# Shaping a minibinder against a phage gp6-like head-tail connector protein

The target, a phage gp6-like head-tail connector protein or one domain of it: MELYVTLEEVKKSIPGYVDYGKDDDRLTRLIKAAQSNLEKRLQRPLSDDGCLSDEGKLDEALRTAIIVKVATLYDTTSEISYARPYNTGIVEDLITPFIKFRGGSEV

The starting design, an 88-residue minibinder: SLYNMAKVKIRKVGKNVLITVEYPKSLTEIQAKMIGVKAAIEFVKKNKNYENLIIPLYFEDEGISSLYLYPKGMDLEKVYEKLEKKDQ

Predicted complex (target, then binder):
Amino acid sequence: MELYVTLEEVKKSIPGYVDYGKDDDRLTRLIKAAQSNLEKRLQRPLSDDGCLSDEGKLDEALRTAIIVKVATLYDTTSEISYARPYNTGIVEDLITPFIKFRGGSEV
Amino acid sequence: SLYNMAKVKIRKVGKNVLITVEYPKSLTEIQAKMIGVKAAIEFVKKNKNYENLIIPLYFEDEGISSLYLYPKGMDLEKVYEKLEKKDQ
Repeated sequence: MELYVTLEEVKKSIPGYVDYGKDDDRLTRLIKAAQSNLEKRLQRPLSDDGCLSDEGKLDEALRTAIIVKVATLYDTTSEISYARPYNTGIVEDLITPFIKFRGGSEV
Repeated sequence: SLYNMAKVKIRKVGKNVLITVEYPKSLTEIQAKMIGVKAAIEFVKKNKNYENLIIPLYFEDEGISSLYLYPKGMDLEKVYEKLEKKDQ
């Protein structure tokens, strides 16, 4: 599975993260899980042309969605300002324009 | 001004507003964040139909160096003022 974000990008995006060198395997697994979850929601692989920018890189909104999803999955405590419905809404709103639909006449 | 030294893009993605700041090594991360927050302040003066502002900072071509989330109603002017003090 190709990864569209780096460990450094993820670590820098987690509030208050301190890198003791113990999370790399866990964070890598979370990136893979986040990407797989988003592909199921999108009904297409992240490699599809509809997910890519004009430069052939993953759209910045989708990259941001991966990072937010990983940060949410990493944080297991509710006293940090991650309201579960709020964080779910942010990711869903970022990916919605990229969801593959059967046609434009319904929903 | 700082805006001329960085590339700022604003996109509405669903109910989120994505404010991307690409900044060169001649700017600090604090200065890049100030640019993004100022763009957010100007955006919210004209636009009420959103739920969150998302400000990813991109250092050169190296990808996201920081990411900031501000829900609607955040006192962005106070955020900017605190950044100005740190930039001294």

The site is mostly helical. The target's helices supply Glu9, Lys12, Ser13, Glu60, Ala61, Arg63, Thr64, Ile67, Val68, Ile90, Asp93, Leu94, Pro97 and Phe98, while its loops add Lys57, Asp59, Tyr86 and Gly89.

Every structure and every change in binding described here is computed, and none has been confirmed by measurement. Each candidate makes one substitution in the binder and is compared with the best design so far. At first that is the starting design, which cannot be placed on the target with confidence.

## The binder's third and fourth strands

Is S66Y something we would regret ordering? Probably; predicted binding gets worse. A large aromatic ring replaces the small serine on the binder's fourth strand. Neither version has a reliable placement, so there are no contacts to explain the drop.

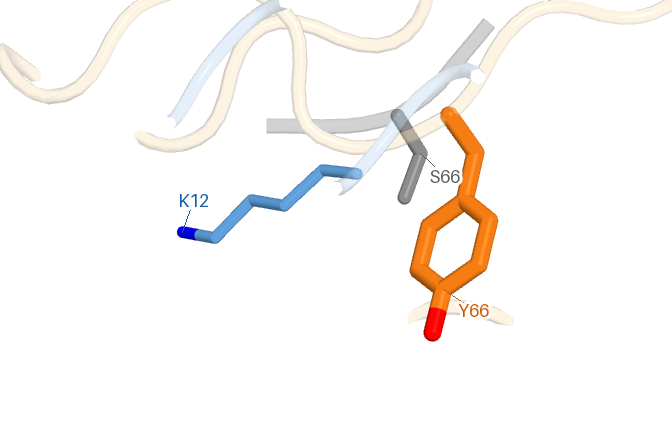
S66Y near target Lys12, with the old side chain in gray, the new one in orange and the target's residues in blue. Each close-up shows one of several predicted models, with close polar atoms joined by dashes; the text goes by what most predictions agree on, which may be fewer bonds.

How does N52L alter the interaction with the target? The predicted interaction is diminished. Leucine trades the polar amide on the third strand for a hydrocarbon of similar size, but the binder's position stays uncertain and the cause is unclear.

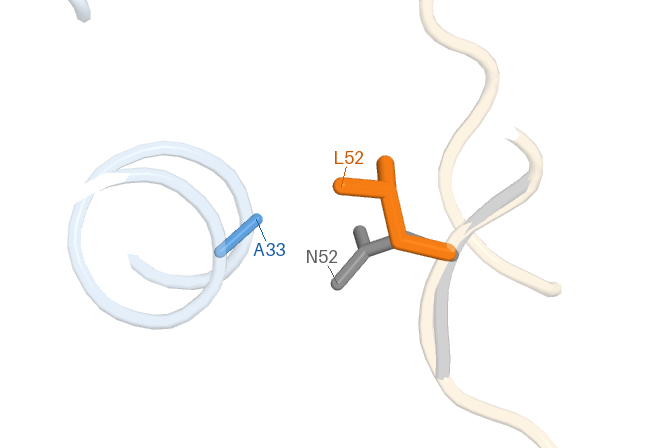
N52L near target Ala33, with the old binder laid onto the new pose.

What is the call on S65T: keep, cut or indifferent? Cut; modelled binding worsens. Threonine retains the hydroxyl and adds a branch that generally suits strands, yet this fourth-strand change produces no dependable complex to interpret.

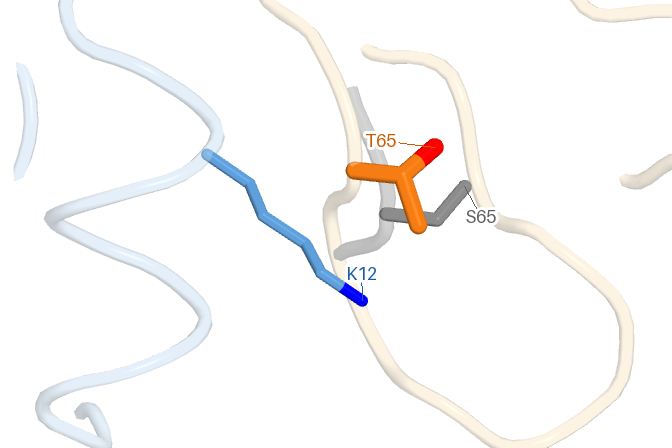
S65T near target Lys12.

Would the L69I candidate bind less well than the best design so far? No, it is predicted to bind better, and it is carried forward. The binder now takes a definite position, with Ile69 on its fourth strand resting against target Tyr86 and Ile90. Isoleucine is as large and hydrophobic as leucine but branches closer to the backbone, which may both favor the strand and fit this nonpolar patch.

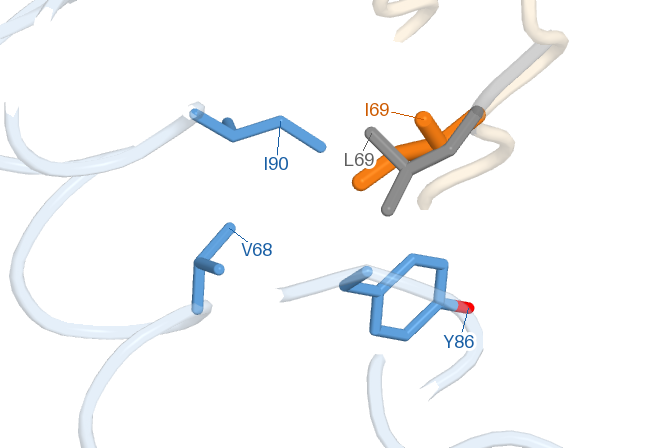
L69I beside target Val68, Tyr86 and Ile90.

## Across the face of the binder's strands

Would we regret ordering R11W? Very likely; predicted binding gets far worse. Arg11, on the binder's first strand, forms a salt bridge with target Asp59. With tryptophan there, the complex is no longer well defined, and either the missing positive charge or the rigid bulk could be responsible.

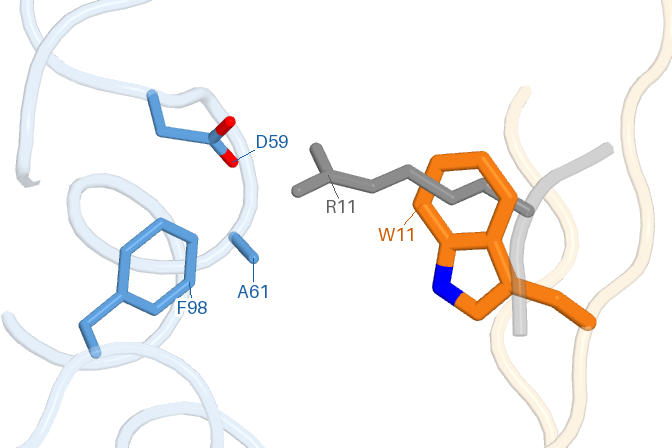
R11W beside target Asp59, Ala61 and Phe98.

What does N52Q do to the interaction? It is greatly diminished in the prediction. Binder Asn52 now lies against target Ile90, whereas the glutamine candidate has no reliable placement. The amide is the same and the chain only one carbon longer, which suggests little tolerance for extra reach.

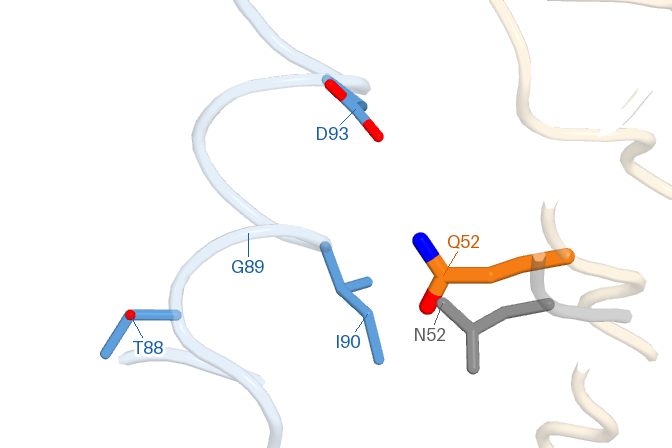
N52Q beside target Thr88, Gly89, Ile90 and Asp93.

Should L18V be kept, cut or met with indifference? Cut; computed binding falls sharply. Leu18, on the binder's second strand, leans on target Glu60, and with valine the binder's position becomes uncertain. Valine is also hydrophobic, so the likely problem is its shorter, differently branched shape.

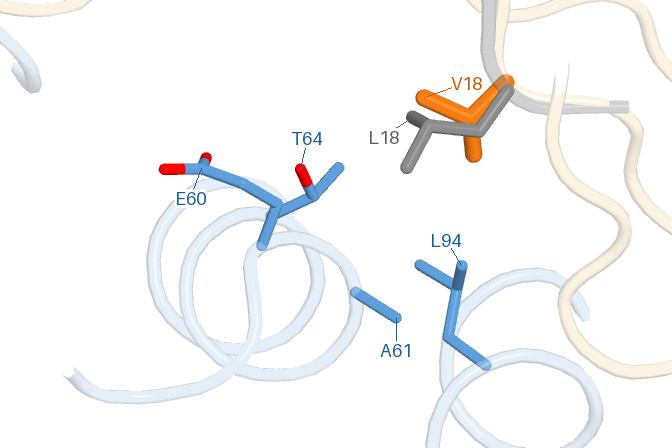
L18V laid onto the earlier design's pose, beside target Glu60, Ala61, Thr64 and Leu94.

Would L67T bind less well than the best design so far? Yes, it is expected to bind much less well. Binder Leu67, on the fourth strand, sits against target Ser13, and the threonine version has no trustworthy pose. Although its partner is polar, this position seems to need leucine's length or nonpolar surface more than a hydroxyl.

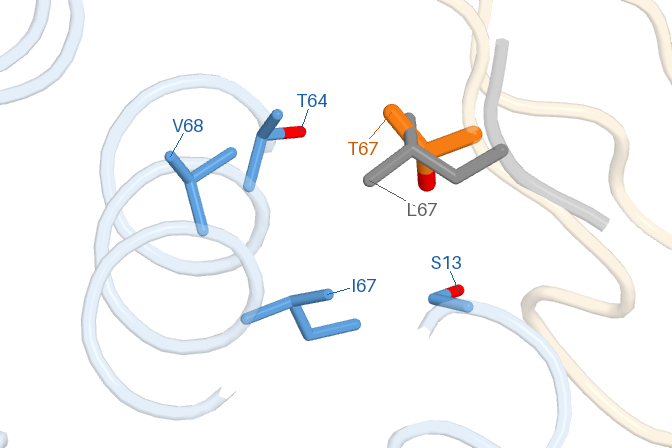
L67T beside target Ser13, Thr64, Ile67 and Val68.

Is I69W an order we would regret? Very likely; modelled binding is far worse. Binder Ile69 meets target Tyr86 and Ile90, but tryptophan leaves the whole arrangement in doubt. Its double ring is probably too bulky for a spot that already distinguishes isoleucine from leucine.

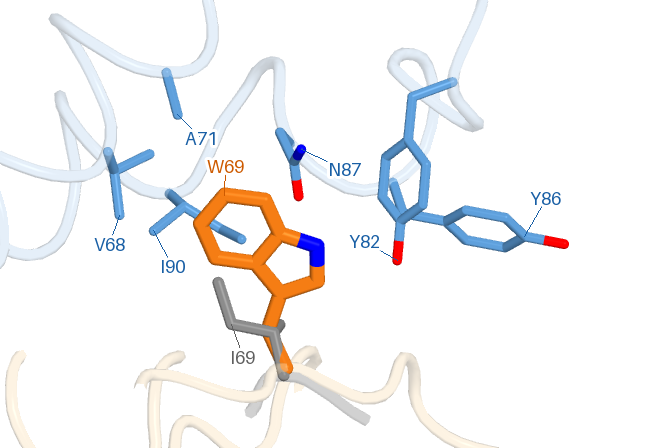
I69W among target Val68, Ala71, Tyr82, Tyr86, Asn87 and Ile90.

How does L18H change the interaction? The predicted interaction is severely weakened. Binder Leu18's contact with target Glu60 gives way to an unresolved complex, even though histidine could in principle hydrogen-bond to glutamate. Taken with valine, this suggests that both leucine's shape and its nonpolar character matter.

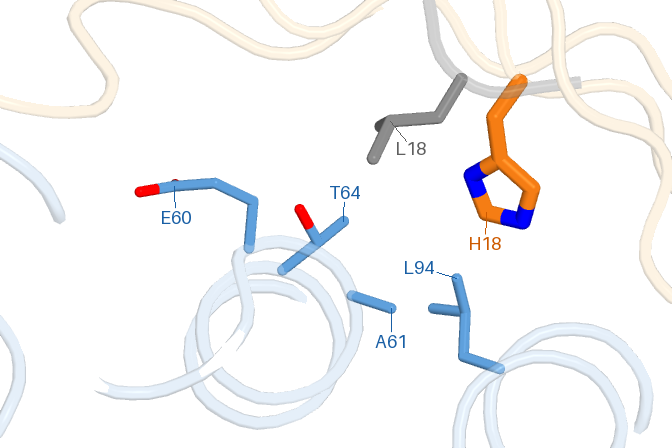
L18H beside target Glu60, Ala61, Thr64 and Leu94.

## Around target Asp59, Glu60 and Glu9

What is the verdict on Y58F: keep, cut or indifferent? Keep; predicted binding improves, and this becomes the best design so far. Tyr58, on the binder's third strand, both touches target Glu60 and hydrogen-bonds to it. Phenylalanine gives up the bond and keeps the ring contact.

Other contacts shift too. Binder Asn16 and the backbone of binder Lys15 gain hydrogen bonds to target Asp93, though Lys15 stops packing against it. Binder Leu18 reaches target Leu94, while binder Val13 leaves target Ala61 and Pro97. Removing the hydroxyl may let the binder settle more favorably.

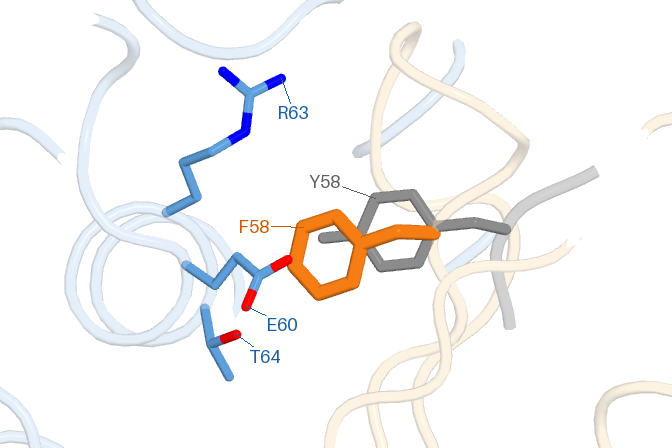
Y58F beside target Glu60, Arg63 and Thr64.

Would R11S bind less well than the best design so far? Yes, according to the prediction. Binder Arg11's salt bridge to target Asp59 disappears, and serine finds no lasting partner. Since a small residue and a large one both do worse than arginine, the charge pairing is probably what counts.

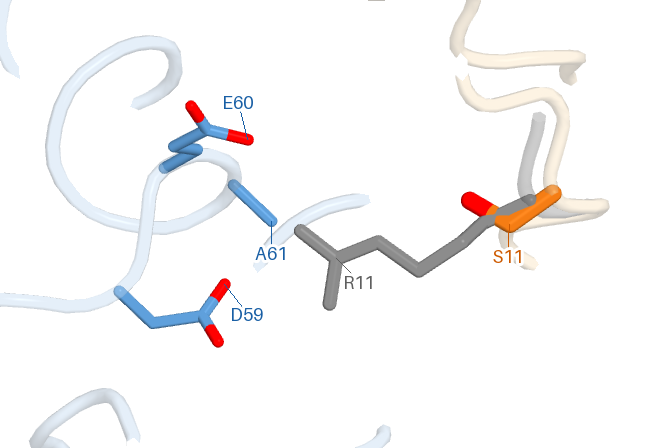
R11S beside target Asp59, Glu60 and Ala61.

Would ordering I64M be cause for regret? Probably; computed binding gets worse. Ile64, in a binder loop, hydrogen-bonds through its backbone to target Glu9 and lies against target Arg63. Methionine keeps the bond but moves its side-chain contact to target Thr64 and Ile67. Its flexible chain may steady the loop less well than branched isoleucine does.

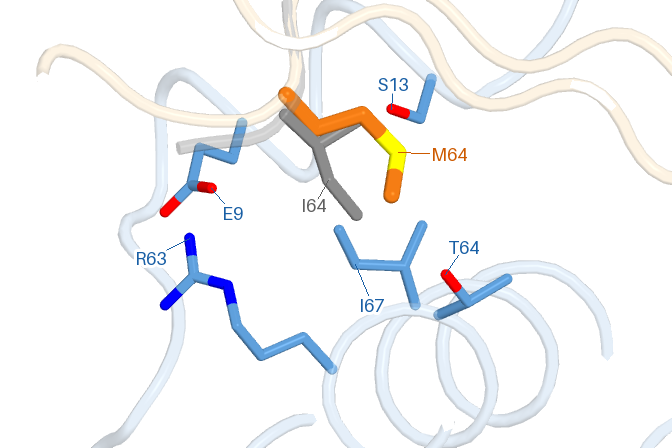
I64M among target Glu9, Ser13, Arg63, Thr64 and Ile67.

What effect does F58N have on the interaction? It is diminished in the model. Binder Phe58 rests on target Glu60, which the smaller asparagine only grazes. The salt bridge from binder Lys9 to Glu60 is lost, as are the hydrogen bonds from binder Lys15 and Asn16 to target Asp93. Binder Glu51 also comes close to Asp93, setting like charges together.

Binder Val13 and Leu18 regain contact with target Ala61 and Glu60 respectively, evidently too little to compensate. Position 58 appears to work best with a nonpolar ring.

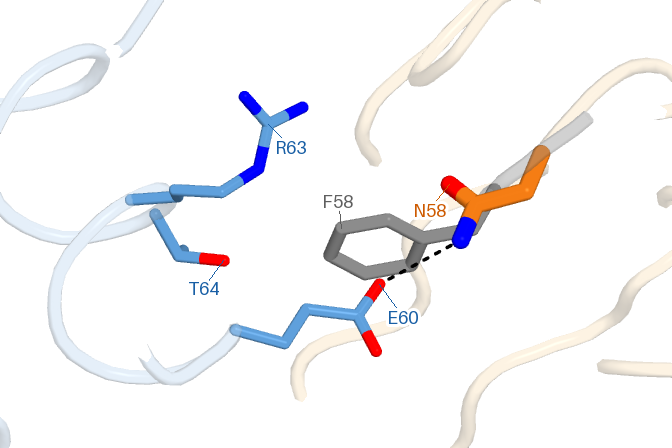
F58N beside target Glu60, Arg63 and Thr64.

Do we keep I64N, cut it or stay indifferent? Cut; predicted binding drops steeply. Binder Ile64 holds target Glu9 through its backbone and Arg63 through packing, but with asparagine no reliable pose remains. As methionine is the milder setback, the loop seems to need a hydrophobic side chain, with isoleucine's shape preferred.

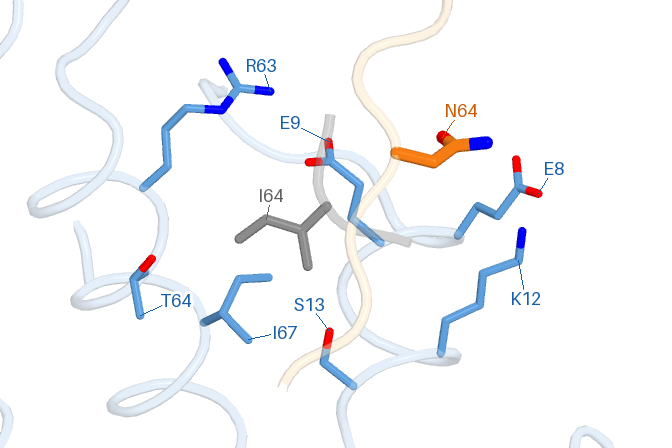
I64N laid onto the earlier design's pose, near target Glu9, Lys12, Ser13, Arg63, Thr64 and Ile67.

## Around target Ala61, Leu94 and Ile90

Would the V13F candidate bind less well than the best design so far? No, it is predicted to bind far better, and it is carried forward. Val13, on the binder's first strand, touches only target Leu94. Phenylalanine keeps that contact and extends to target Ala61, Asp93 and Pro97, probably filling a largely nonpolar space that valine is too small to cover.

Nearby, binder Asn16 gains contact with target Ile90, and binder Leu18 with target Thr64. The gain comes despite losing binder Lys15's backbone bond to target Asp93 and binder Ile54's contact with target Leu94.

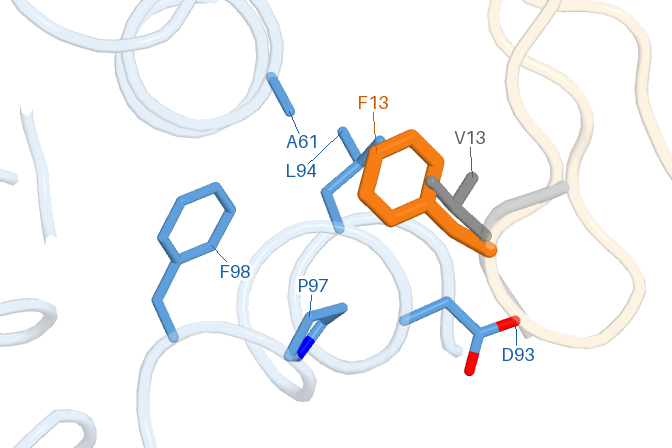
V13F among target Ala61, Asp93, Leu94, Pro97 and Phe98.

Is L18A something we would be sorry to order? Very likely; expected binding gets far worse. Binder Leu18 now sits against target Ala61 and Thr64, while alanine makes no consistent contact. Binder Thr20 also stops packing on target Glu60, and new contacts from binder Ile54 to target Leu94 and binder Leu67 to target Ile67 do not make up the loss. Like valine and histidine, alanine seems unable to fill leucine's space properly.

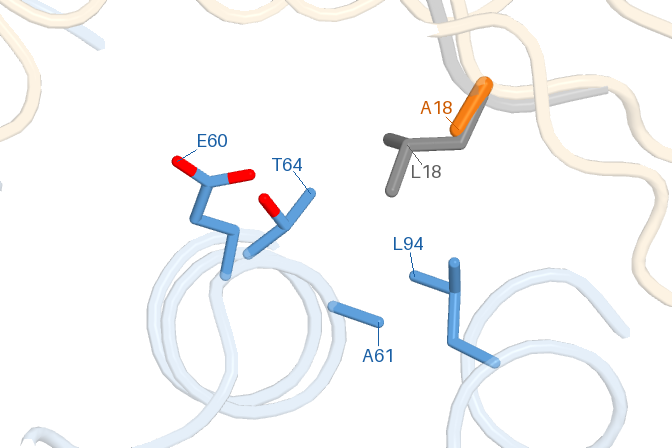
L18A beside target Glu60, Ala61, Thr64 and Leu94.

How does I69Y affect the interaction? The modelled interaction is weakened. Binder Ile69 touches target Tyr86 and Ile90, but tyrosine retains only Ile90. Together with the leucine and tryptophan results, this points to a patch suited to a compact side chain that branches near the backbone.

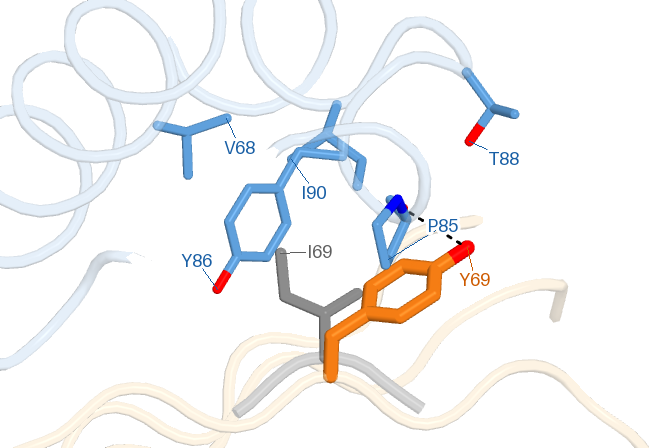
I69Y beside target Val68, Pro85, Tyr86, Thr88 and Ile90.

## What the target wants from a binder

The best design overall carries L69I+Y58F+V13F. It is predicted to bind far better than the starting design, and its interface is modelled with confidence.

Its sequence is: SLYNMAKVKIRKFGKNVLITVEYPKSLTEIQAKMIGVKAAIEFVKKNKNYENLIIPLFFEDEGISSLYIYPKGMDLEKVYEKLEKKDQ

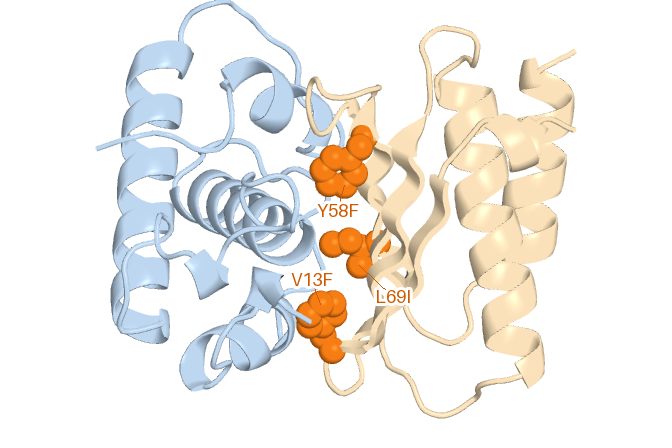
The whole final complex, with the target in pale blue, the binder in pale orange and the side chains that differ from the start as orange spheres.

The predictions favor hydrophobic side chains of well-matched shape along the binder's strands. Binder position 13 wants a broad ring such as phenylalanine against target Ala61, Leu94 and Pro97. Position 18 wants leucine against target Ala61 and Thr64, and position 69 wants isoleucine against target Tyr86 and Ile90. Phenylalanine at binder position 58 suits target Glu60, and leucine at 67 suits target Ser13. In the loop, isoleucine is favored at binder position 64, whose backbone bonds to target Glu9.

Among polar residues, the predictions favor binder Arg11 opposite target Asp59 and the short Asn52 beside target Tyr86 and Ile90. Binder Lys9 and Thr20 pair with target Glu60, and binder Asn16 with target Asp93, though these positions are not varied here. Binder Glu22 remains near the like-charged target Glu60, and relieving that is untested.

The predictions argue against removing the charge at binder position 11, placing smaller or polar residues at 18, 58, 64 or 67, lengthening 52, and putting aromatic bulk at 69. Added size is favored where it appears to fill open space, and a hydrogen bond can be worth giving up for a better overall fit.